# Reading a nanobody interface on an Enterococcus KOW domain protein

The binder covers a patch of strands, loops and a little helix on a KOW domain-containing protein from Enterococcus italicus. This surface mixes charged, polar and hydrophobic side chains.

Target sequence: MVKDIQEIQIGERYEVKPKGFHRAIRGKVQKVTADKIYFEVEHCELVDKPIASETPLVEAEIFDIKKSLTEHYFFS

Starting nanobody: EVQLAESGGGLVEPGGSLRLSCAASGRDFSVPYMGWGRQAPGKQRELVATIFDDGSIKYVDSVKGRFTISRDNAKNTVYLQMNSLKPEDTAVYYCNALLSFSGGGNQYSWGQGTQVTVSS

Predicted starting complex, target first:
Amino acid sequence: MVKDIQEIQIGERYEVKPKGFHRAIRGKVQKVTADKIYFEVEHCELVDKPIASETPLVEAEIFDIKKSLTEHYFFS
Amino acid sequence: EVQLAESGGGLVEPGGSLRLSCAASGRDFSVPYMGWGRQAPGKQRELVATIFDDGSIKYVDSVKGRFTISRDNAKNTVYLQMNSLKPEDTAVYYCNALLSFSGGGNQYSWGQGTQVTVSS
Repeated sequence: MVKDIQEIQIGERYEVKPKGFHRAIRGKVQKVTADKIYFEVEHCELVDKPIASETPLVEAEIFDIKKSLTEHYFFS
Repeated sequence: EVQLAESGGGLVEPGGSLRLSCAASGRDFSVPYMGWGRQAPGKQRELVATIFDDGSIKYVDSVKGRFTISRDNAKNTVYLQMNSLKPEDTAVYYCNALLSFSGGGNQYSWGQGTQVTVSS
């Protein structure tokens, strides 16, 4: 499903496959520009841990996003 | 090739101040973000402060109100003004940047580090 980048908000969590990674990672949005999204990597596969440790904020594009991981809580 | 060079570390008393600087030198690149991370003995490196090319800034909670990041676009230089220093701020501070090259591709870079020690 193609998403509009304007729907992406800081603090949301996504599964994303950035360029240079072997597998999708779980990332938390730290910054959104007109055409880029910057993620803090929260989880990644073992094969990607070396690059993730050297990449504090990972740049991605809307087409790199696989799915939303942000949970919605209904509490009064 | 782009290189990051930090300076400004040292030994200070609790409550003291230090100013770190880091310059990115090279050709044919832009810098979407610059910032600082730190690594204390026995701990993982953590991000401390990041400044994006549009001027927006993010800090880790433990330094908010005490540290100020700024950027000189003409010099491709980032500064970290550290005030009200605490012993828990003792660490090696690393300059960090995302470099975007005109032909495409990204490079995530860290500097060599500068020691900051806060002791009574």

Numbering runs sequentially along each chain, not by an antibody scheme. All structures, and all gains or losses in binding, are computed estimates rather than measurements. Each mutant is compared with the parent sequence, the best design so far, and replacements are carried forward only where stated.

## 1. Binder positions 100 and 101

Do Ser100→Arg and Phe101→Tyr bring about stronger predicted binding than that of the parent sequence? Yes, stronger binding is predicted, and both are kept.

Neither original CDR3 residue touches the target steadily, nor does Tyr101, but Arg100 forms a salt bridge with target Glu59. That charge pairing is a plausible cause, though neither replacement is tested alone.

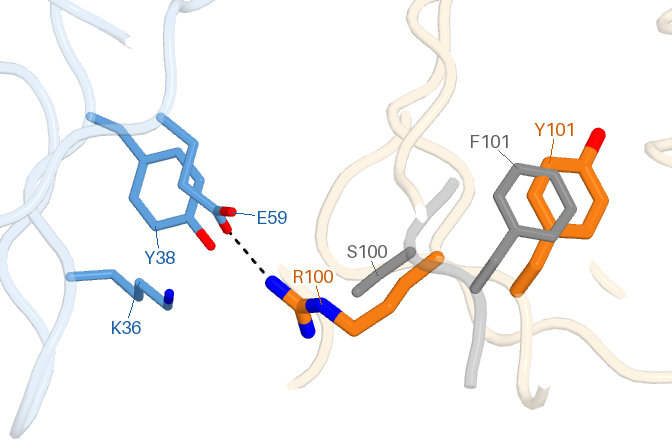
Ser100→Arg and Phe101→Tyr near target Lys36, Tyr38 and Glu59, with old side chains gray, new ones orange and target residues blue. In every panel, a dashed line is a polar contact in that particular model; the text goes by what most predictions agree on, which may be fewer bonds.

## 2. Binder positions 52 and 98

What is your best estimate: do Phe52→Ile and Leu98→Glu strengthen, weaken or preserve binding? They greatly weaken it, by this estimate.

The mutant cannot be placed reliably. In the parent, Phe52 of CDR2 rests against target Lys31, Tyr38 and Leu57, and Leu98 against target Glu59. Losing the flat ring could hurt, as could putting two acids together.

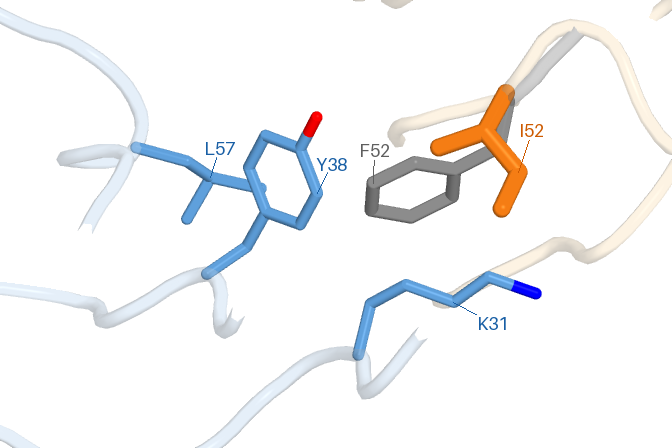
Phe52→Ile laid onto the parent's pose, with target Lys31, Tyr38 and Leu57.

## 3. Binder positions 52 and 100

True or false: Phe52→Tyr with Arg100→Glu would cost the binder some predicted binding. True, much is lost.

No dependable binding geometry emerges. Tyrosine adds a hydroxyl to a ring already lying against the target, while Glu100 could repel target Glu59, the arginine's former partner. Either may be responsible.

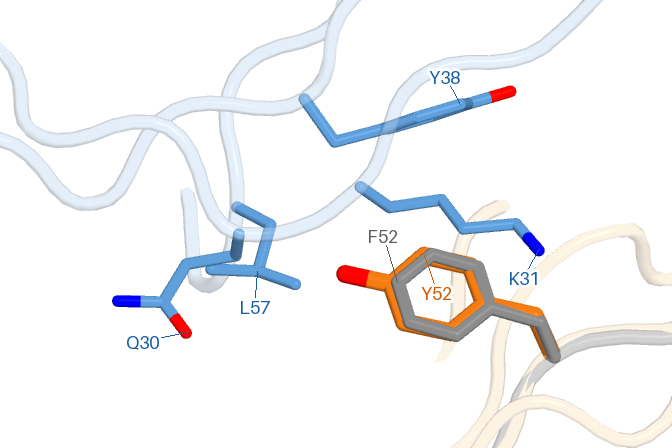
Phe52→Tyr laid onto the parent's pose, with target Gln30, Lys31, Tyr38 and Leu57.

## 4. Binder position 108

Would Tyr108→Leu hurt the binder's grip? Yes, it is expected to weaken binding.

Tyr108, in CDR3, lies across target Thr55, Pro56 and Val58 and hydrogen-bonds to the backbone of target Glu59. Leucine keeps only the first two contacts, suggesting that tyrosine's reach and hydrogen bonding matter.

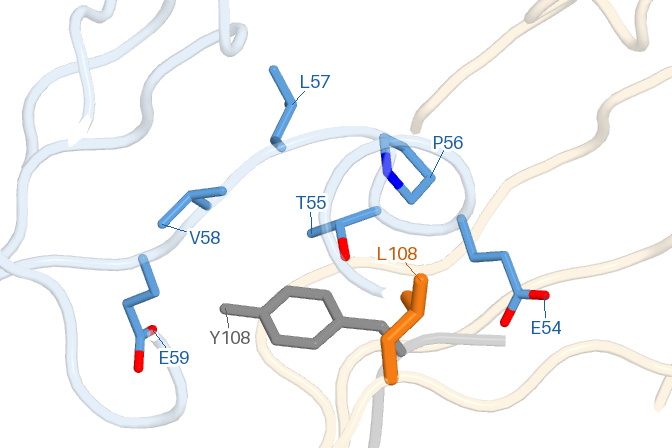
Tyr108→Leu beside the target stretch from Glu54 to Glu59.

## 5. Binder position 33

Does Tyr33→Met give stronger predicted binding than the parent's? No, modelled binding weakens.

Tyr33, in CDR1, touches target Tyr38, Pro56 and Leu57 and hydrogen-bonds to the Leu57 backbone. Methionine retains only its packing against Leu57. Binder Asn106 trades contacts, apparently without making up for the missing ring and hydroxyl.

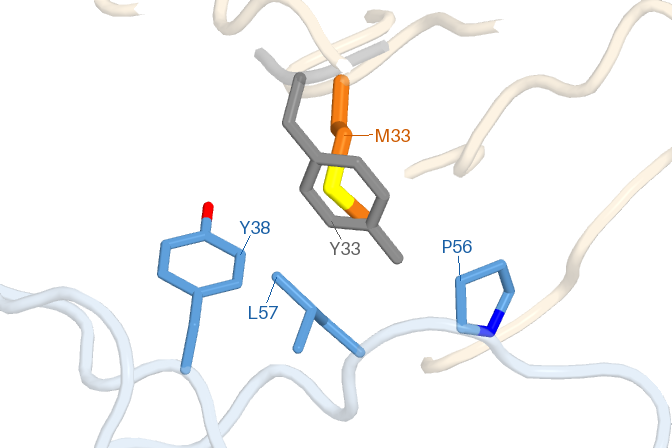
Tyr33→Met with target Tyr38, Pro56 and Leu57.

## 6. Binder position 98

Would you estimate that Leu98→Ser strengthens, weakens or preserves binding? It weakens it, by this estimate.

Leucine leans on target Glu59, whereas serine makes no lasting contact, and binder Tyr108 also loses target Val58. Even a charged target residue offers carbon atoms to pack against, and serine is probably too short to reach them.

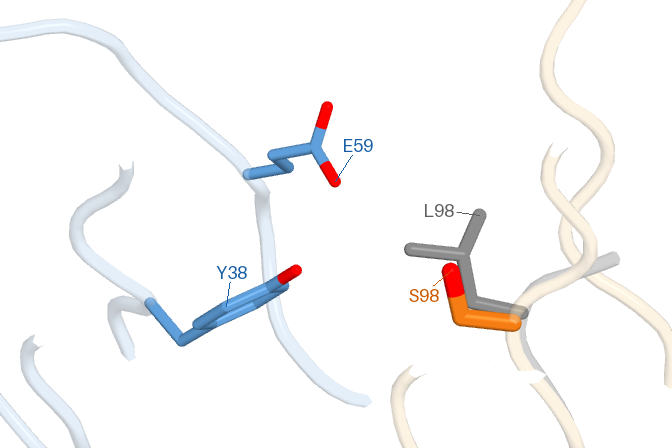
Leu98→Ser with target Tyr38 and Glu59.

## 7. Binder positions 33 and 96

True or false: Tyr33→Arg with Asn96→Ser would reduce predicted binding. True, and by a large margin.

The modelled placement is too uncertain to read contacts from. Both original residues touch target Pro56. A charge on this largely hydrophobic spot may fit poorly, but the shorter serine could also contribute.

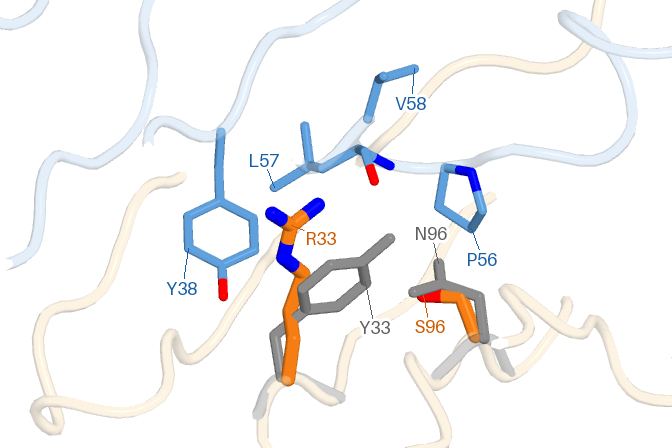
Tyr33→Arg and Asn96→Ser laid onto the parent's pose, with target Tyr38, Pro56, Leu57 and Val58.

## 8. Binder position 52

Would Phe52→Trp loosen the binder's hold? Yes, it is predicted to weaken binding severely.

Tryptophan still meets target Lys31, Tyr38 and Leu57. Binder Leu98 gains target Tyr38, while binder Tyr108 loses target Val58. These small shifts do not explain so large a drop, though the site may fit phenylalanine's shape closely.

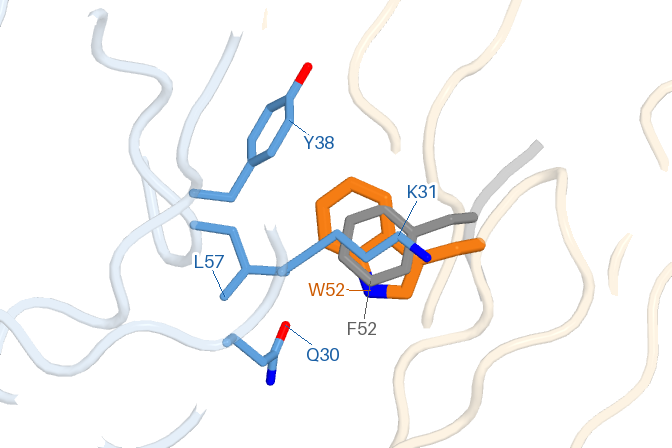
Phe52→Trp with target Gln30, Lys31, Tyr38 and Leu57.

## 9. Binder position 96

Does Asn96→Tyr improve on the parent's predicted binding? No, computed binding weakens.

Either side chain, at the base of CDR3, touches target Pro56. However, binder Leu47, Asn106 and Tyr108 lose contacts with target Leu57, Glu59 and Val58, respectively. The bulkier ring may unsettle its neighbours.

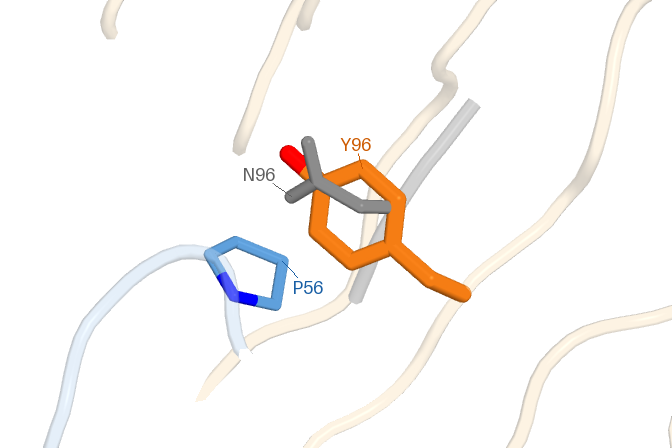
Asn96→Tyr beside target Pro56.

## 10. Binder position 106

By your best estimate, does Asn106→Trp strengthen, weaken or preserve binding? It sharply weakens it, by this estimate.

Asn106, in CDR3, hydrogen-bonds to target Glu59, and the mutant has no trustworthy modelled position. A large ring probably cannot stand in for the compact amide.

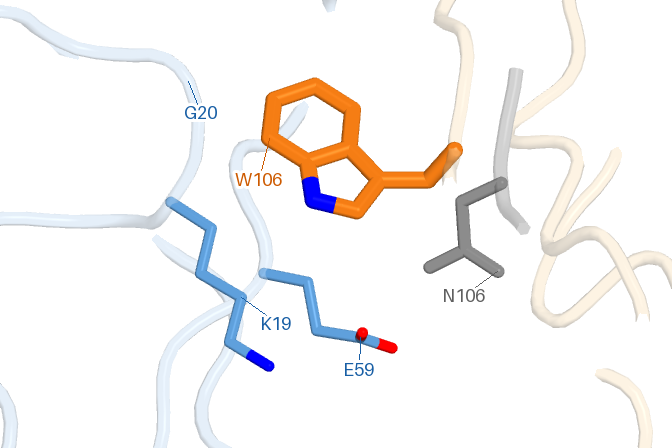
Asn106→Trp with target Lys19, Gly20 and Glu59.

## 11. Binder position 58

True or false: Lys58→Tyr would cost the binder some predicted binding. False; it gains binding in the model, and the replacement is kept.

In the parent, this CDR2 lysine only grazes target Ile10 and Gln30. Tyrosine settles against Gln30, and binder Leu47 gains contact with target Glu40. Engaging Gln30 more firmly may account for the gain.

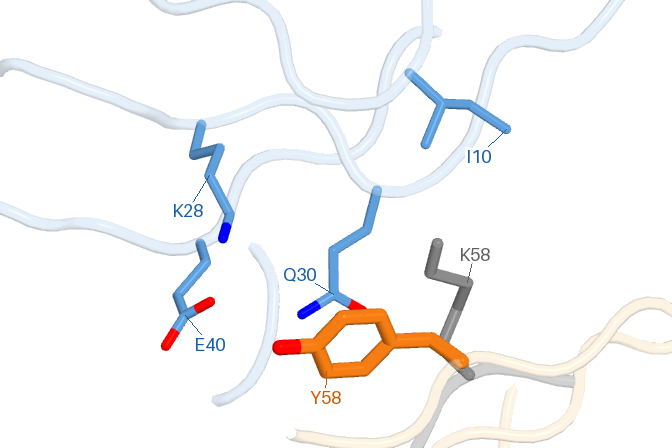
Lys58→Tyr with target Ile10, Lys28, Gln30 and Glu40.

## 12. Binder positions 54 and 109

Would Asp54→Trp with Ser109→Lys hurt the binder's grip? Yes, it is expected to weaken binding greatly.

Asp54, in CDR2, forms a salt bridge with target Lys31; tryptophan instead lies against Lys31 and target Tyr38. Ser109 brushes target Pro56, while Lys109 makes no steady contact. The binder shifts, and its Tyr33 loses target Tyr38 and Leu57. The lost charge pair is a suspect, but this mutant cannot separate the replacements.

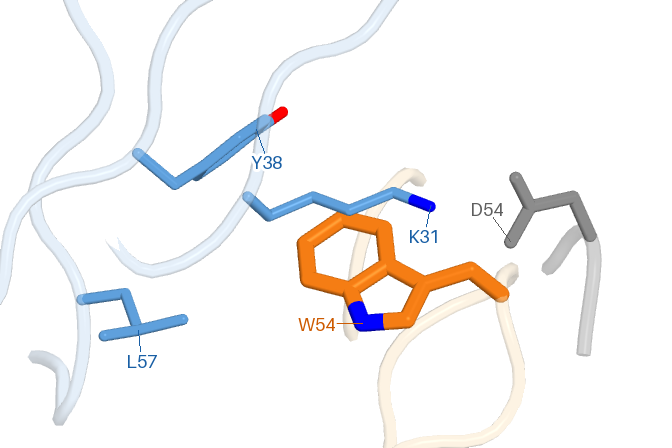
Asp54→Trp with target Lys31, Tyr38 and Leu57.

## 13. Binder position 54

Does Asp54→Val bring about stronger predicted binding than the parent's? No, modelled binding falls steeply.

The mutant finds no convincing placement, and valine cannot form aspartate's salt bridge with target Lys31. As a lone replacement, it supports the inference that this position needs its negative charge.

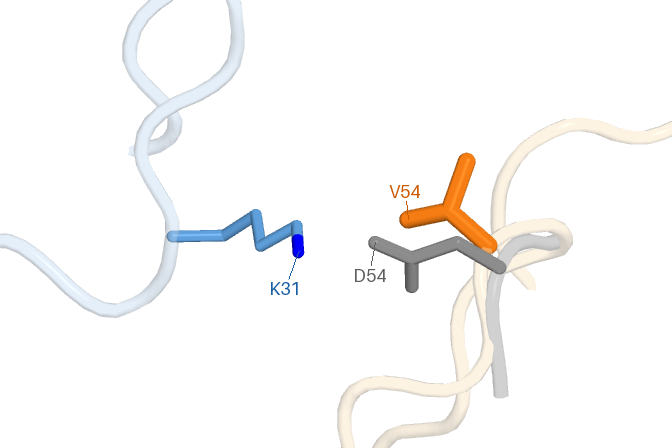
Asp54→Val laid onto the parent's pose, beside target Lys31.

## 14. Binder position 33

What would you estimate for Tyr33→His: stronger, weaker or unchanged binding? Much weaker, by this estimate.

Histidine keeps target Tyr38, Pro56 and the hydrogen bond to the Leu57 backbone, but stops packing against Leu57. Elsewhere, binder Tyr108 gains a hydrogen bond, while binder Leu47 and Trp110 lose contacts. Since methionine also falls short, the site seems to need tyrosine's broad packing and hydrogen bond together.

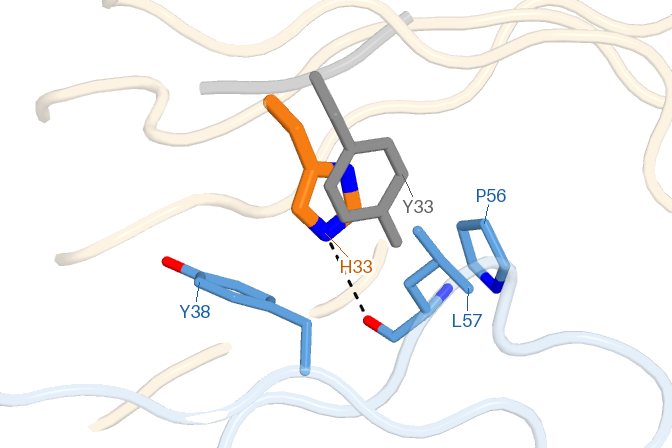
Tyr33→His with target Tyr38, Pro56 and Leu57.

## 15. Binder position 58

True or false: Tyr58→Asn would sacrifice some predicted binding. False; modelled binding improves, and asparagine is kept.

Where tyrosine rests against target Gln30, asparagine hydrogen-bonds to both its backbone and its side chain. From lysine to tyrosine to asparagine, the gains seem to follow how well Gln30 is engaged rather than side-chain size.

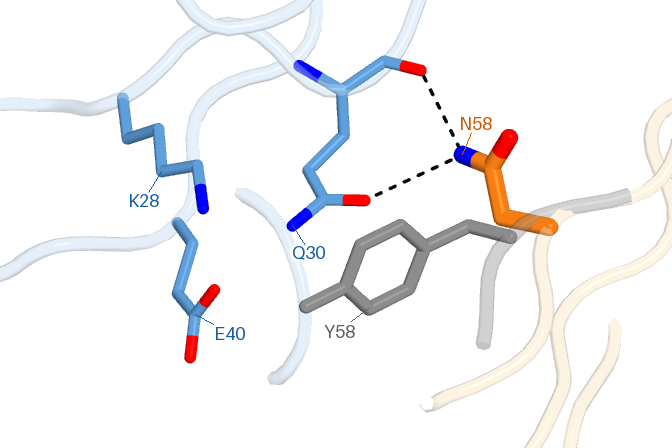
Tyr58→Asn with target Lys28, Gln30 and Glu40.

## 16. Binder position 32

Would Pro32→Arg hurt the binder's grip? Yes, it is predicted to weaken binding greatly.

Pro32, in CDR1, only skims target Tyr38 and Glu59. Arginine hydrogen-bonds to the former and forms a salt bridge with the latter, but binder Arg100 loses its own bridge to Glu59. The arginines may compete, and removing proline may loosen the loop.

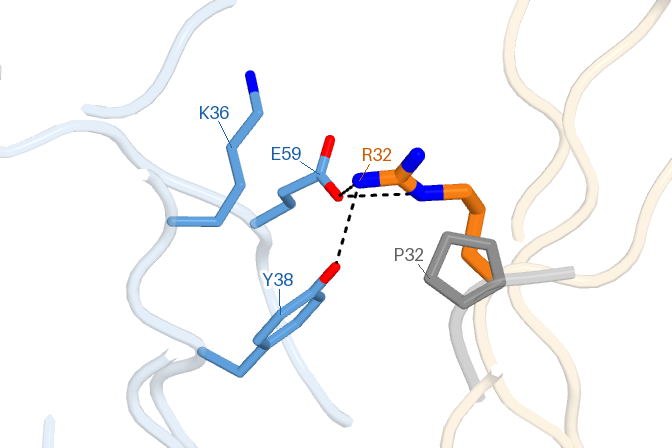
Pro32→Arg with target Lys36, Tyr38 and Glu59.

## What this target wants from a binder

The best design is mutant 15, carrying Lys58→Asn, Ser100→Arg and Phe101→Tyr. Its interface is modelled with confidence, and its predicted binding is far better than the starting nanobody's.

Final sequence: EVQLAESGGGLVEPGGSLRLSCAASGRDFSVPYMGWGRQAPGKQRELVATIFDDGSINYVDSVKGRFTISRDNAKNTVYLQMNSLKPEDTAVYYCNALLRYSGGGNQYSWGQGTQVTVSS

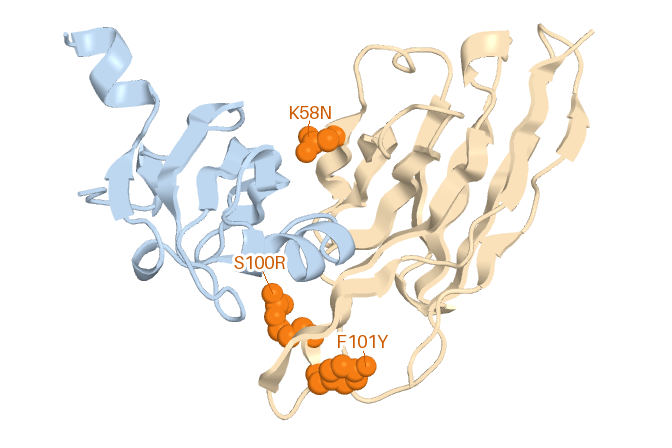
The final complex, with the target pale blue, the binder pale orange and side chains that differ from the start as orange spheres.

The predictions favor aromatic cover for target Tyr38 and the Thr55–Val58 stretch: phenylalanine at binder position 52, and tyrosines at 33 and 108 that also hydrogen-bond to the target backbone. Framework Leu47 and Trp110 add packing around target Pro56.

Around this core, they favor binder Asp54 opposite target Lys31, and binder Asn58 opposite target Gln30. Target Glu59 is served by the binder's hydrophobic Leu98, hydrogen-bonding Asn106 and positive Arg100, although that arginine also sits near the like charge of target Lys36.

They disfavor swapping out the three aromatics, removing the charge at binder position 54, shortening 98, placing bulky rings at 96 or 106, and adding a second arginine beside target Glu59 from position 32.